The target is a DUF2642 domain-containing protein from Bacillales.

Target sequence: MNYYQVPYHQQAGTQAVTVYPTDPCVVETLQSIIGQCVVIETTRGRIEGIVQGCKPDHVILMNRNKTFFVRICEIVWIMPD

Starting antibody Fv, numbered sequentially along each chain: VH: QVQLVQSGAEVKKPGSSVKVSCKASGGSFGSQIVSWVRQAPGQGLEWMGWISPRLGQTNYAQKFQGRVIITADESSNTAYMELNSLKSEDTAVYYCAKPPRYKGPSGGPLNGTVLAIWGQGTMVTVSS VL: DIVLTQTPLSLPVSLGDQASISCRSSQSVLEINGESQLHWYLQKPGQSPKLLIYKASNRASGVPDRFSGSGSGTDFTLKISRVEAEDLGVYFCSQSDGDFRTTFGAGTKLELK

Predicted complex (target, then binder):
């Protein structure tokens, strides 16, 4: 969990800036291989499927009659094969 | 680089079946889907279905559901399309097609449904 | 379920003419990251189809600058700024949906007057 505060000395104006971690290059990579079968190592194990779509925080994989929504922050590596 | 080489022309009788092969040469199918498209003489292109050779997963056009069987053997880099209960209307050139190989984030202008690589086509003639 | 309607079905031209081919979809074509999943192919006589334009406006490798694609939603256009003899043949548009199912337009024959 990341908190970002204004580093300045401000008594009455102190504000926190919320920072959202993103992986835009990972998102772009996954979007470029939609329709391709991939192997993804997650922090909890490997998963295989066809990339159906990718949103900023997750990739959608299909494997026959199952759909997986894999959080990008849990991805260790992607092998497009 | 990769070429799709299809089996030779066939002449079939109505009611029979045909099985067309499509072999990846100079490379492999990789992790990509392989699509089958046909073209009757003087007509347009008609998508039949696709297969993931890696997963064995298929998707068929509604028109061919129940008559088409698409299979693949990943180890031999060969996909197959079998069409059953042939009619004269099934006389066509049958193509396999696939996207280009993934070449990394900077090299991939094409996604997995773009048919960049086509086989030479297989003429199937159904006549009495 | 998506039907692609191409117009015209036949387009007679003289060499050097500008040509314009329309592809209209019965439903909005799928967009992924702002890019429509609509593609253009050219089939010359006796040959397999060849990719020209992918994702509405991107030229495939080796395709000359005289080819351009445009459009979004339901209306797409392929233009050839100056037709050459090697451009003659049948042009097909195609679309693919989220299950990677594909449909093709009926084709537009580009031919000499």

All structures and binding outcomes here come from computation, not experiment.

Heavy R54->H, heavy L55->M and light F100->Y together are predicted to be strongly deleterious. In the reference (the best design so far), heavy R54 forms a salt bridge with target E48, while heavy L55 and light F100 both lie against target I50. The variant cannot be placed reliably, so no single mutation can be blamed.

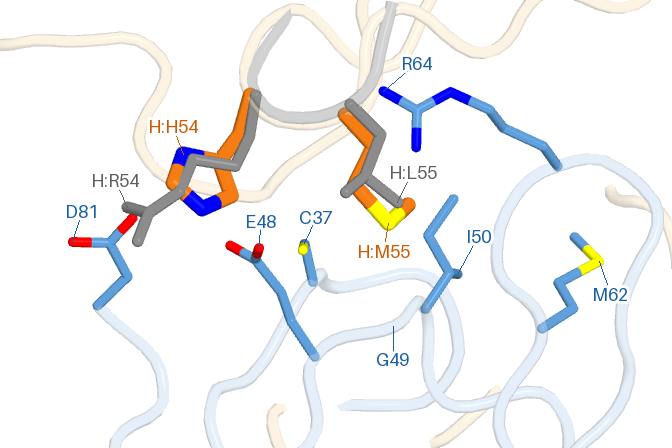
Heavy R54->H and L55->M overlaid on the reference pose near target E48, I50 and R64, with old side chains gray, new ones orange and target residues blue. Here and below, any dashes link polar atoms that lie close in one sampled model; the description keeps to bonds found in a majority of the models.

With light G98->L and F100->E, the modelled interface deteriorates sharply, and the binding position is uncertain. In the reference, light G98 hydrogen-bonds through its backbone to target Q52, and light F100 covers target I34, G35, I50 and M62.

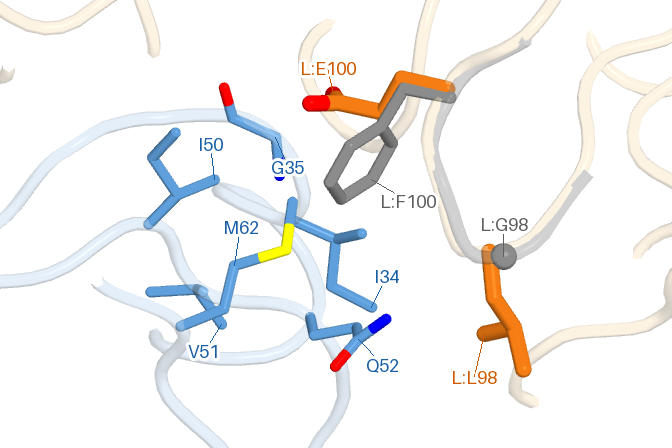
Light G98->L and F100->E overlaid on the reference pose near target I34, I50, Q52 and M62.

Light F100->E alone is predicted to be strongly deleterious. Again no dependable pose emerges. Burying a carboxylate against this nonpolar patch would mean shedding water with little in return, which probably explains the loss.

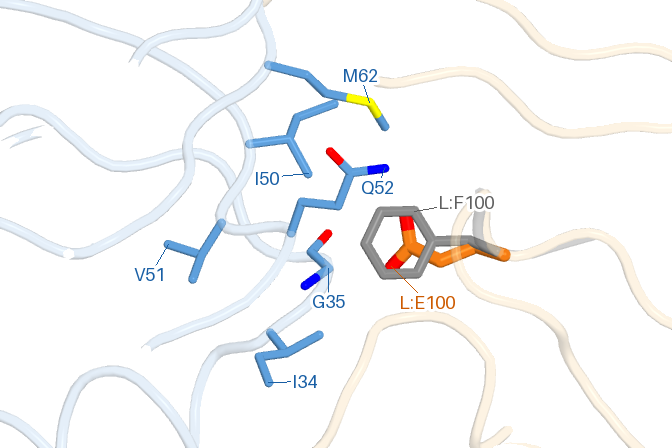
Light F100->E overlaid on the reference pose near target I34, G35, I50 and M62.

The modelled interface improves with heavy G30->Y and N111->Q. Where glycine only grazed target D81, heavy Y30 makes a backbone hydrogen bond to target Q36, as does its neighbor S31. Heavy 111 trades a faint contact with target I34 for one with S32. The new bonds may account for the gain, though neither mutation is tested alone. Both enter the reference.

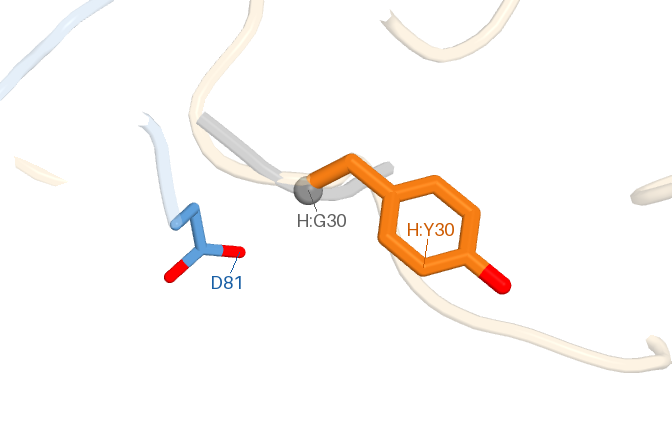
Heavy G30->Y beside target D81.

Heavy Y102->W is predicted to be beneficial and is carried forward. Tryptophan keeps tyrosine's contacts with target I33 and P80, reaches T29 and hydrogen-bonds to S32. Heavy P105 also settles against target E28 and T29, although heavy S31 loses its bond to target Q36. The larger ring, with its NH donor, seems to suit this partly polar helical surface.

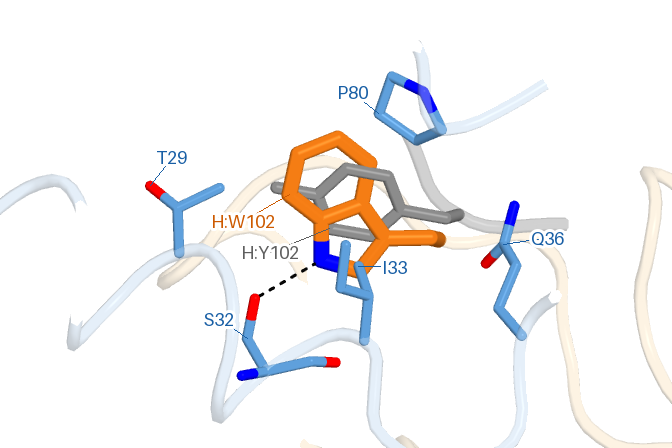
Heavy Y102->W among target T29, S32, I33 and P80.

Combining heavy Y30->H, S31->P and Q32->M makes the modelled interface deteriorate severely. Heavy 30 loses its backbone bond to target Q36. Proline keeps the backbone pairing with target C37 but lacks serine's hydrogen bond to D81, while methionine still touches target Q36. The lost polar contacts may contribute, but the three effects cannot be separated.

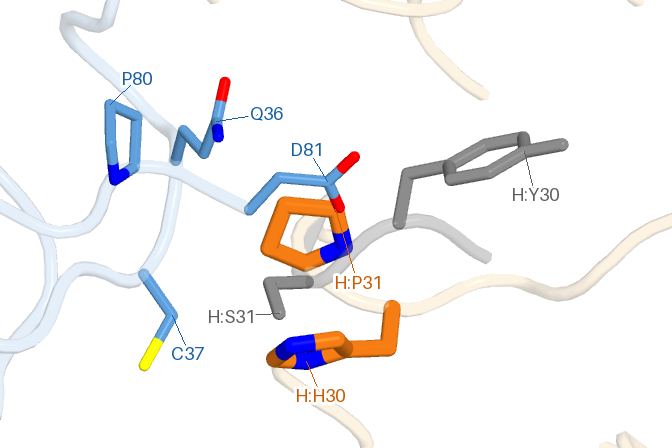
Heavy Y30->H and S31->P near target Q36, C37 and D81.

Heavy L55->A is predicted to be deleterious. Leucine spans target C37, E48, G49, I50 and N63, whereas alanine retains only I50 and a backbone bond to R64. Heavy Q57 gains contacts, but heavy 30 to 32 lose several. Alanine is probably too small to cover this stretch of strand.

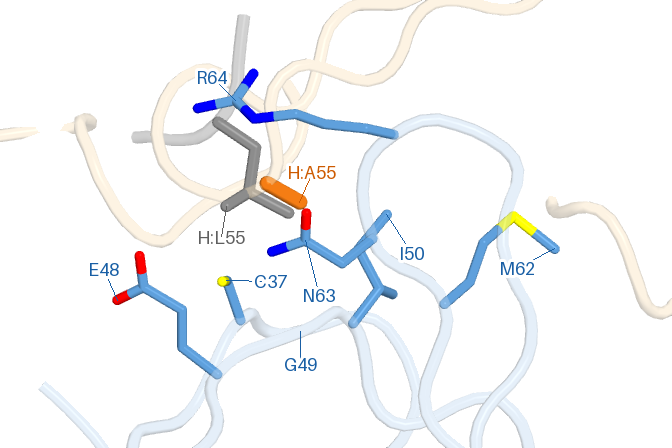
Heavy L55->A near target C37, E48, G49, I50 and R64.

The modelled interface is essentially unchanged by heavy Q111->L with light D99->T. Leucine adds packing against target I33 and Q36, while threonine gives up aspartate's hydrogen bond to target Q52. The effects may cancel, or both may be small. The reference stands.

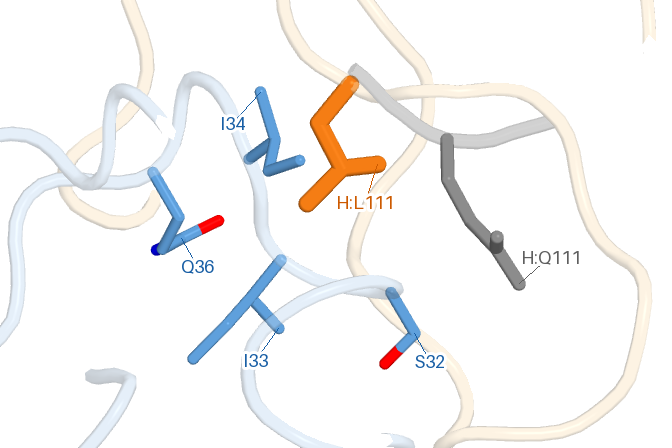
Heavy Q111->L near target S32, I33 and Q36.

Heavy K103->Q is predicted to be neutral and is not kept. Neither side chain touches the target consistently, and the hydrogen bond from heavy S31 to target D81 disappears at no evident cost.

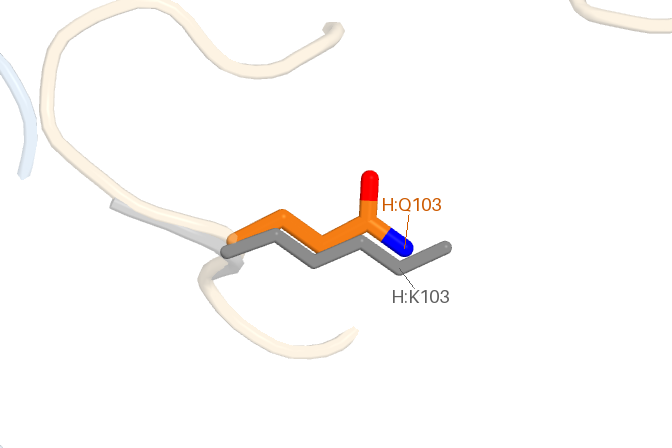
Heavy K103->Q, with no target residue close enough to draw.

With heavy S31->L and T113->D, the modelled interface deteriorates. Leucine preserves the backbone pairing with target C37 and rests against D81 instead of hydrogen-bonding to it. Heavy 113 has no stable contact before or after. Heavy S52 and L55 lose touch with target I50 and N63, respectively, but the contacts do not reveal which mutation is responsible.

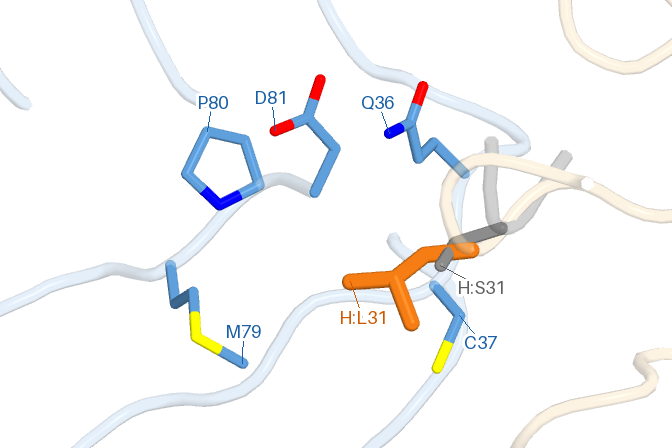
Heavy S31->L near target Q36, C37 and D81.

Heavy I33->L, L110->P and Q111->N are jointly predicted to be beneficial, and this variant becomes the reference. Heavy L33 turns a marginal contact with target I50 into packing. Heavy N111, the starting residue restored, hydrogen-bonds to the backbone of target Q31, whereas glutamine only brushed S32. Heavy P110, like the leucine before it, makes no lasting contact but might stiffen the loop. Credit belongs to the set.

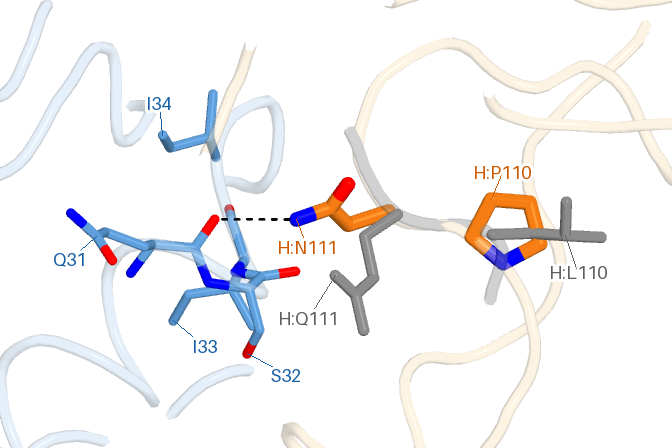
Heavy L110->P and Q111->N near target Q31, S32 and I34.

The modelled interface deteriorates markedly with heavy Y30->F and light F100->L. Heavy 30 and 32 both lose their hydrogen bonds to target Q36. Light L100 reaches only target M62, giving up I34, G35 and I50. Leucine is nonpolar but may lack the breadth to cover this patch, although the heavy mutation could also contribute.

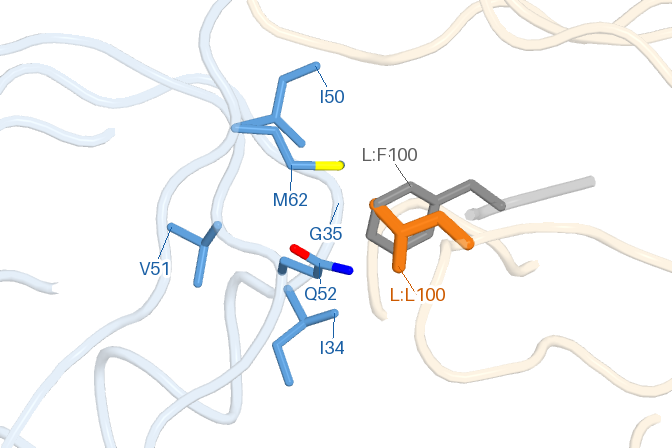
Light F100->L near target I34, G35, I50 and M62.

Light N33->L plus F100->W is predicted to be highly deleterious. Light 33 goes from skimming target Q31 to packing against Q31 and S32, and tryptophan keeps all of phenylalanine's partners while adding target Q52. However, heavy Q32, L33 and P105 lose packing against target Q36, I50 and E28, respectively. The added bulk may shift the heavy chain out of place.

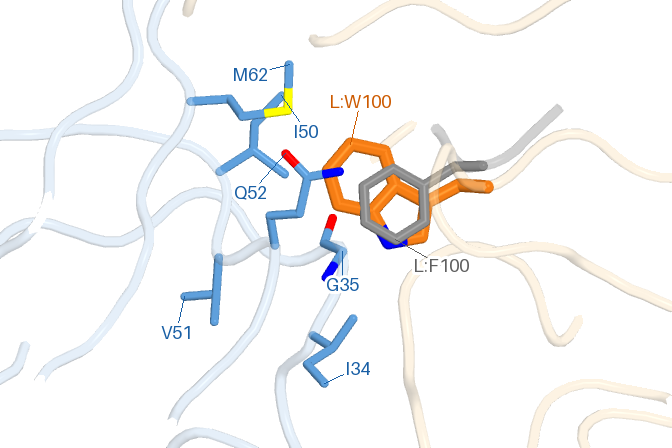
Light F100->W near target I34, I50, Q52 and M62.

Heavy Y30->S with N111->Q is predicted to be neutral, leaving the reference in place. Serine keeps the backbone bond to target Q36, suggesting that the tyrosine ring is dispensable. Glutamine exchanges asparagine's bond to target Q31 for packing against S32.

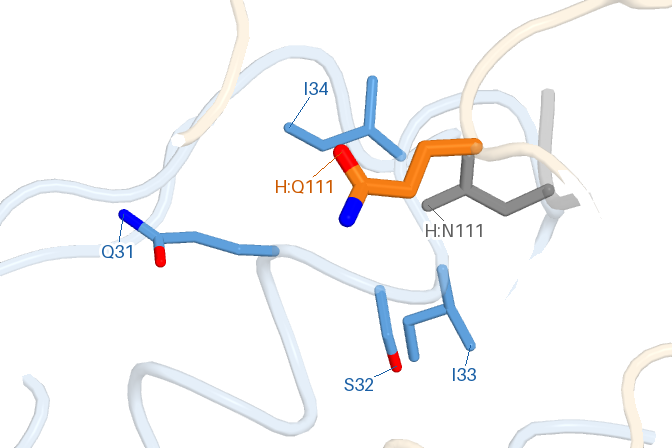
Heavy N111->Q near target Q31, S32 and I34.

With heavy L33->Q, W102->Y and N111->Q, the modelled interface deteriorates steeply. Heavy 33 swaps packing against target I50 for a hydrogen bond to the backbone of G35. Heavy Y102 holds only target I33, losing T29, S32 and P80, and heavy 111 again moves from target Q31 to S32. Since Q111 was tolerated in the previous variant, the other two mutations are the likelier causes.

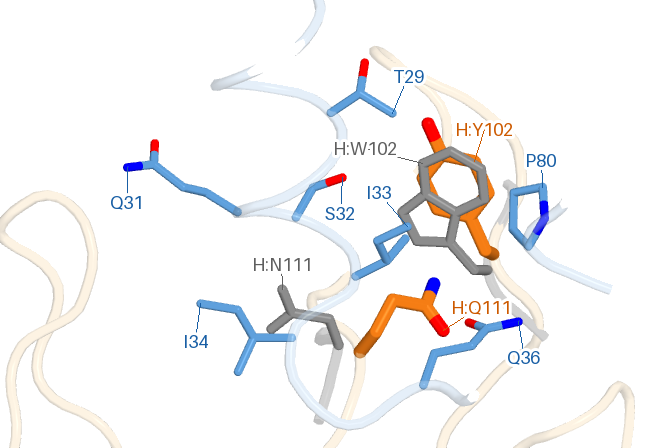
Heavy W102->Y and N111->Q near target T29, Q31, S32, I33 and P80.

The best design overall carries heavy G30->Y, I33->L, Y102->W and L110->P, and its confidently modelled interface is greatly improved over the start.

Final sequence: VH: QVQLVQSGAEVKKPGSSVKVSCKASGGSFYSQLVSWVRQAPGQGLEWMGWISPRLGQTNYAQKFQGRVIITADESSNTAYMELNSLKSEDTAVYYCAKPPRWKGPSGGPPNGTVLAIWGQGTMVTVSS VL: DIVLTQTPLSLPVSLGDQASISCRSSQSVLEINGESQLHWYLQKPGQSPKLLIYKASNRASGVPDRFSGSGSGTDFTLKISRVEAEDLGVYFCSQSDGDFRTTFGAGTKLELK

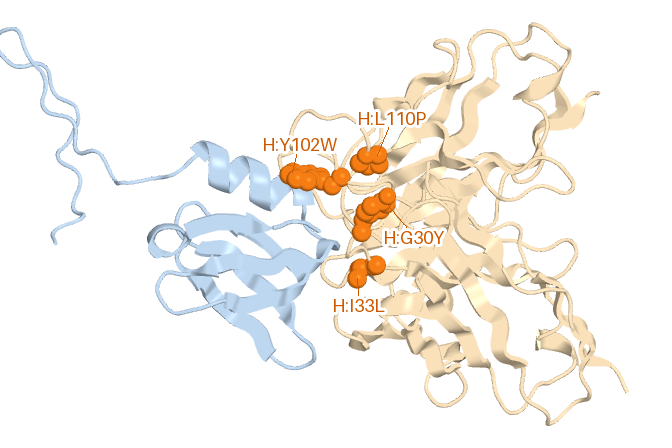
The final complex, with the target pale blue, the binder pale orange and side chains that differ from the start as orange spheres.

The predictions favor nonpolar coverage of target I34, I50 and M62, with phenylalanine at light 100, supported by heavy W50 and L55 and probably heavy L33. Glutamate at light 100 and alanine at heavy 55 are to be avoided. Variants with tyrosine, leucine or tryptophan at light 100 also fare badly, though each carries other mutations. Over target T29, S32, I33 and P80, tryptophan at heavy 102 is preferred to tyrosine.

Around this core, the favored designs keep backbone hydrogen bonds from heavy 30, 31 and 112 to target Q36, C37 and I34, respectively. Tyrosine or serine serves at heavy 30, and serine is the safest choice at heavy 31. In the final model, heavy R54 and R101 form salt bridges with target E48 and D81, and light G98 and D99 bond to target Q52, although none is tested alone. Heavy 103 and 111 appear to leave the most room for variation.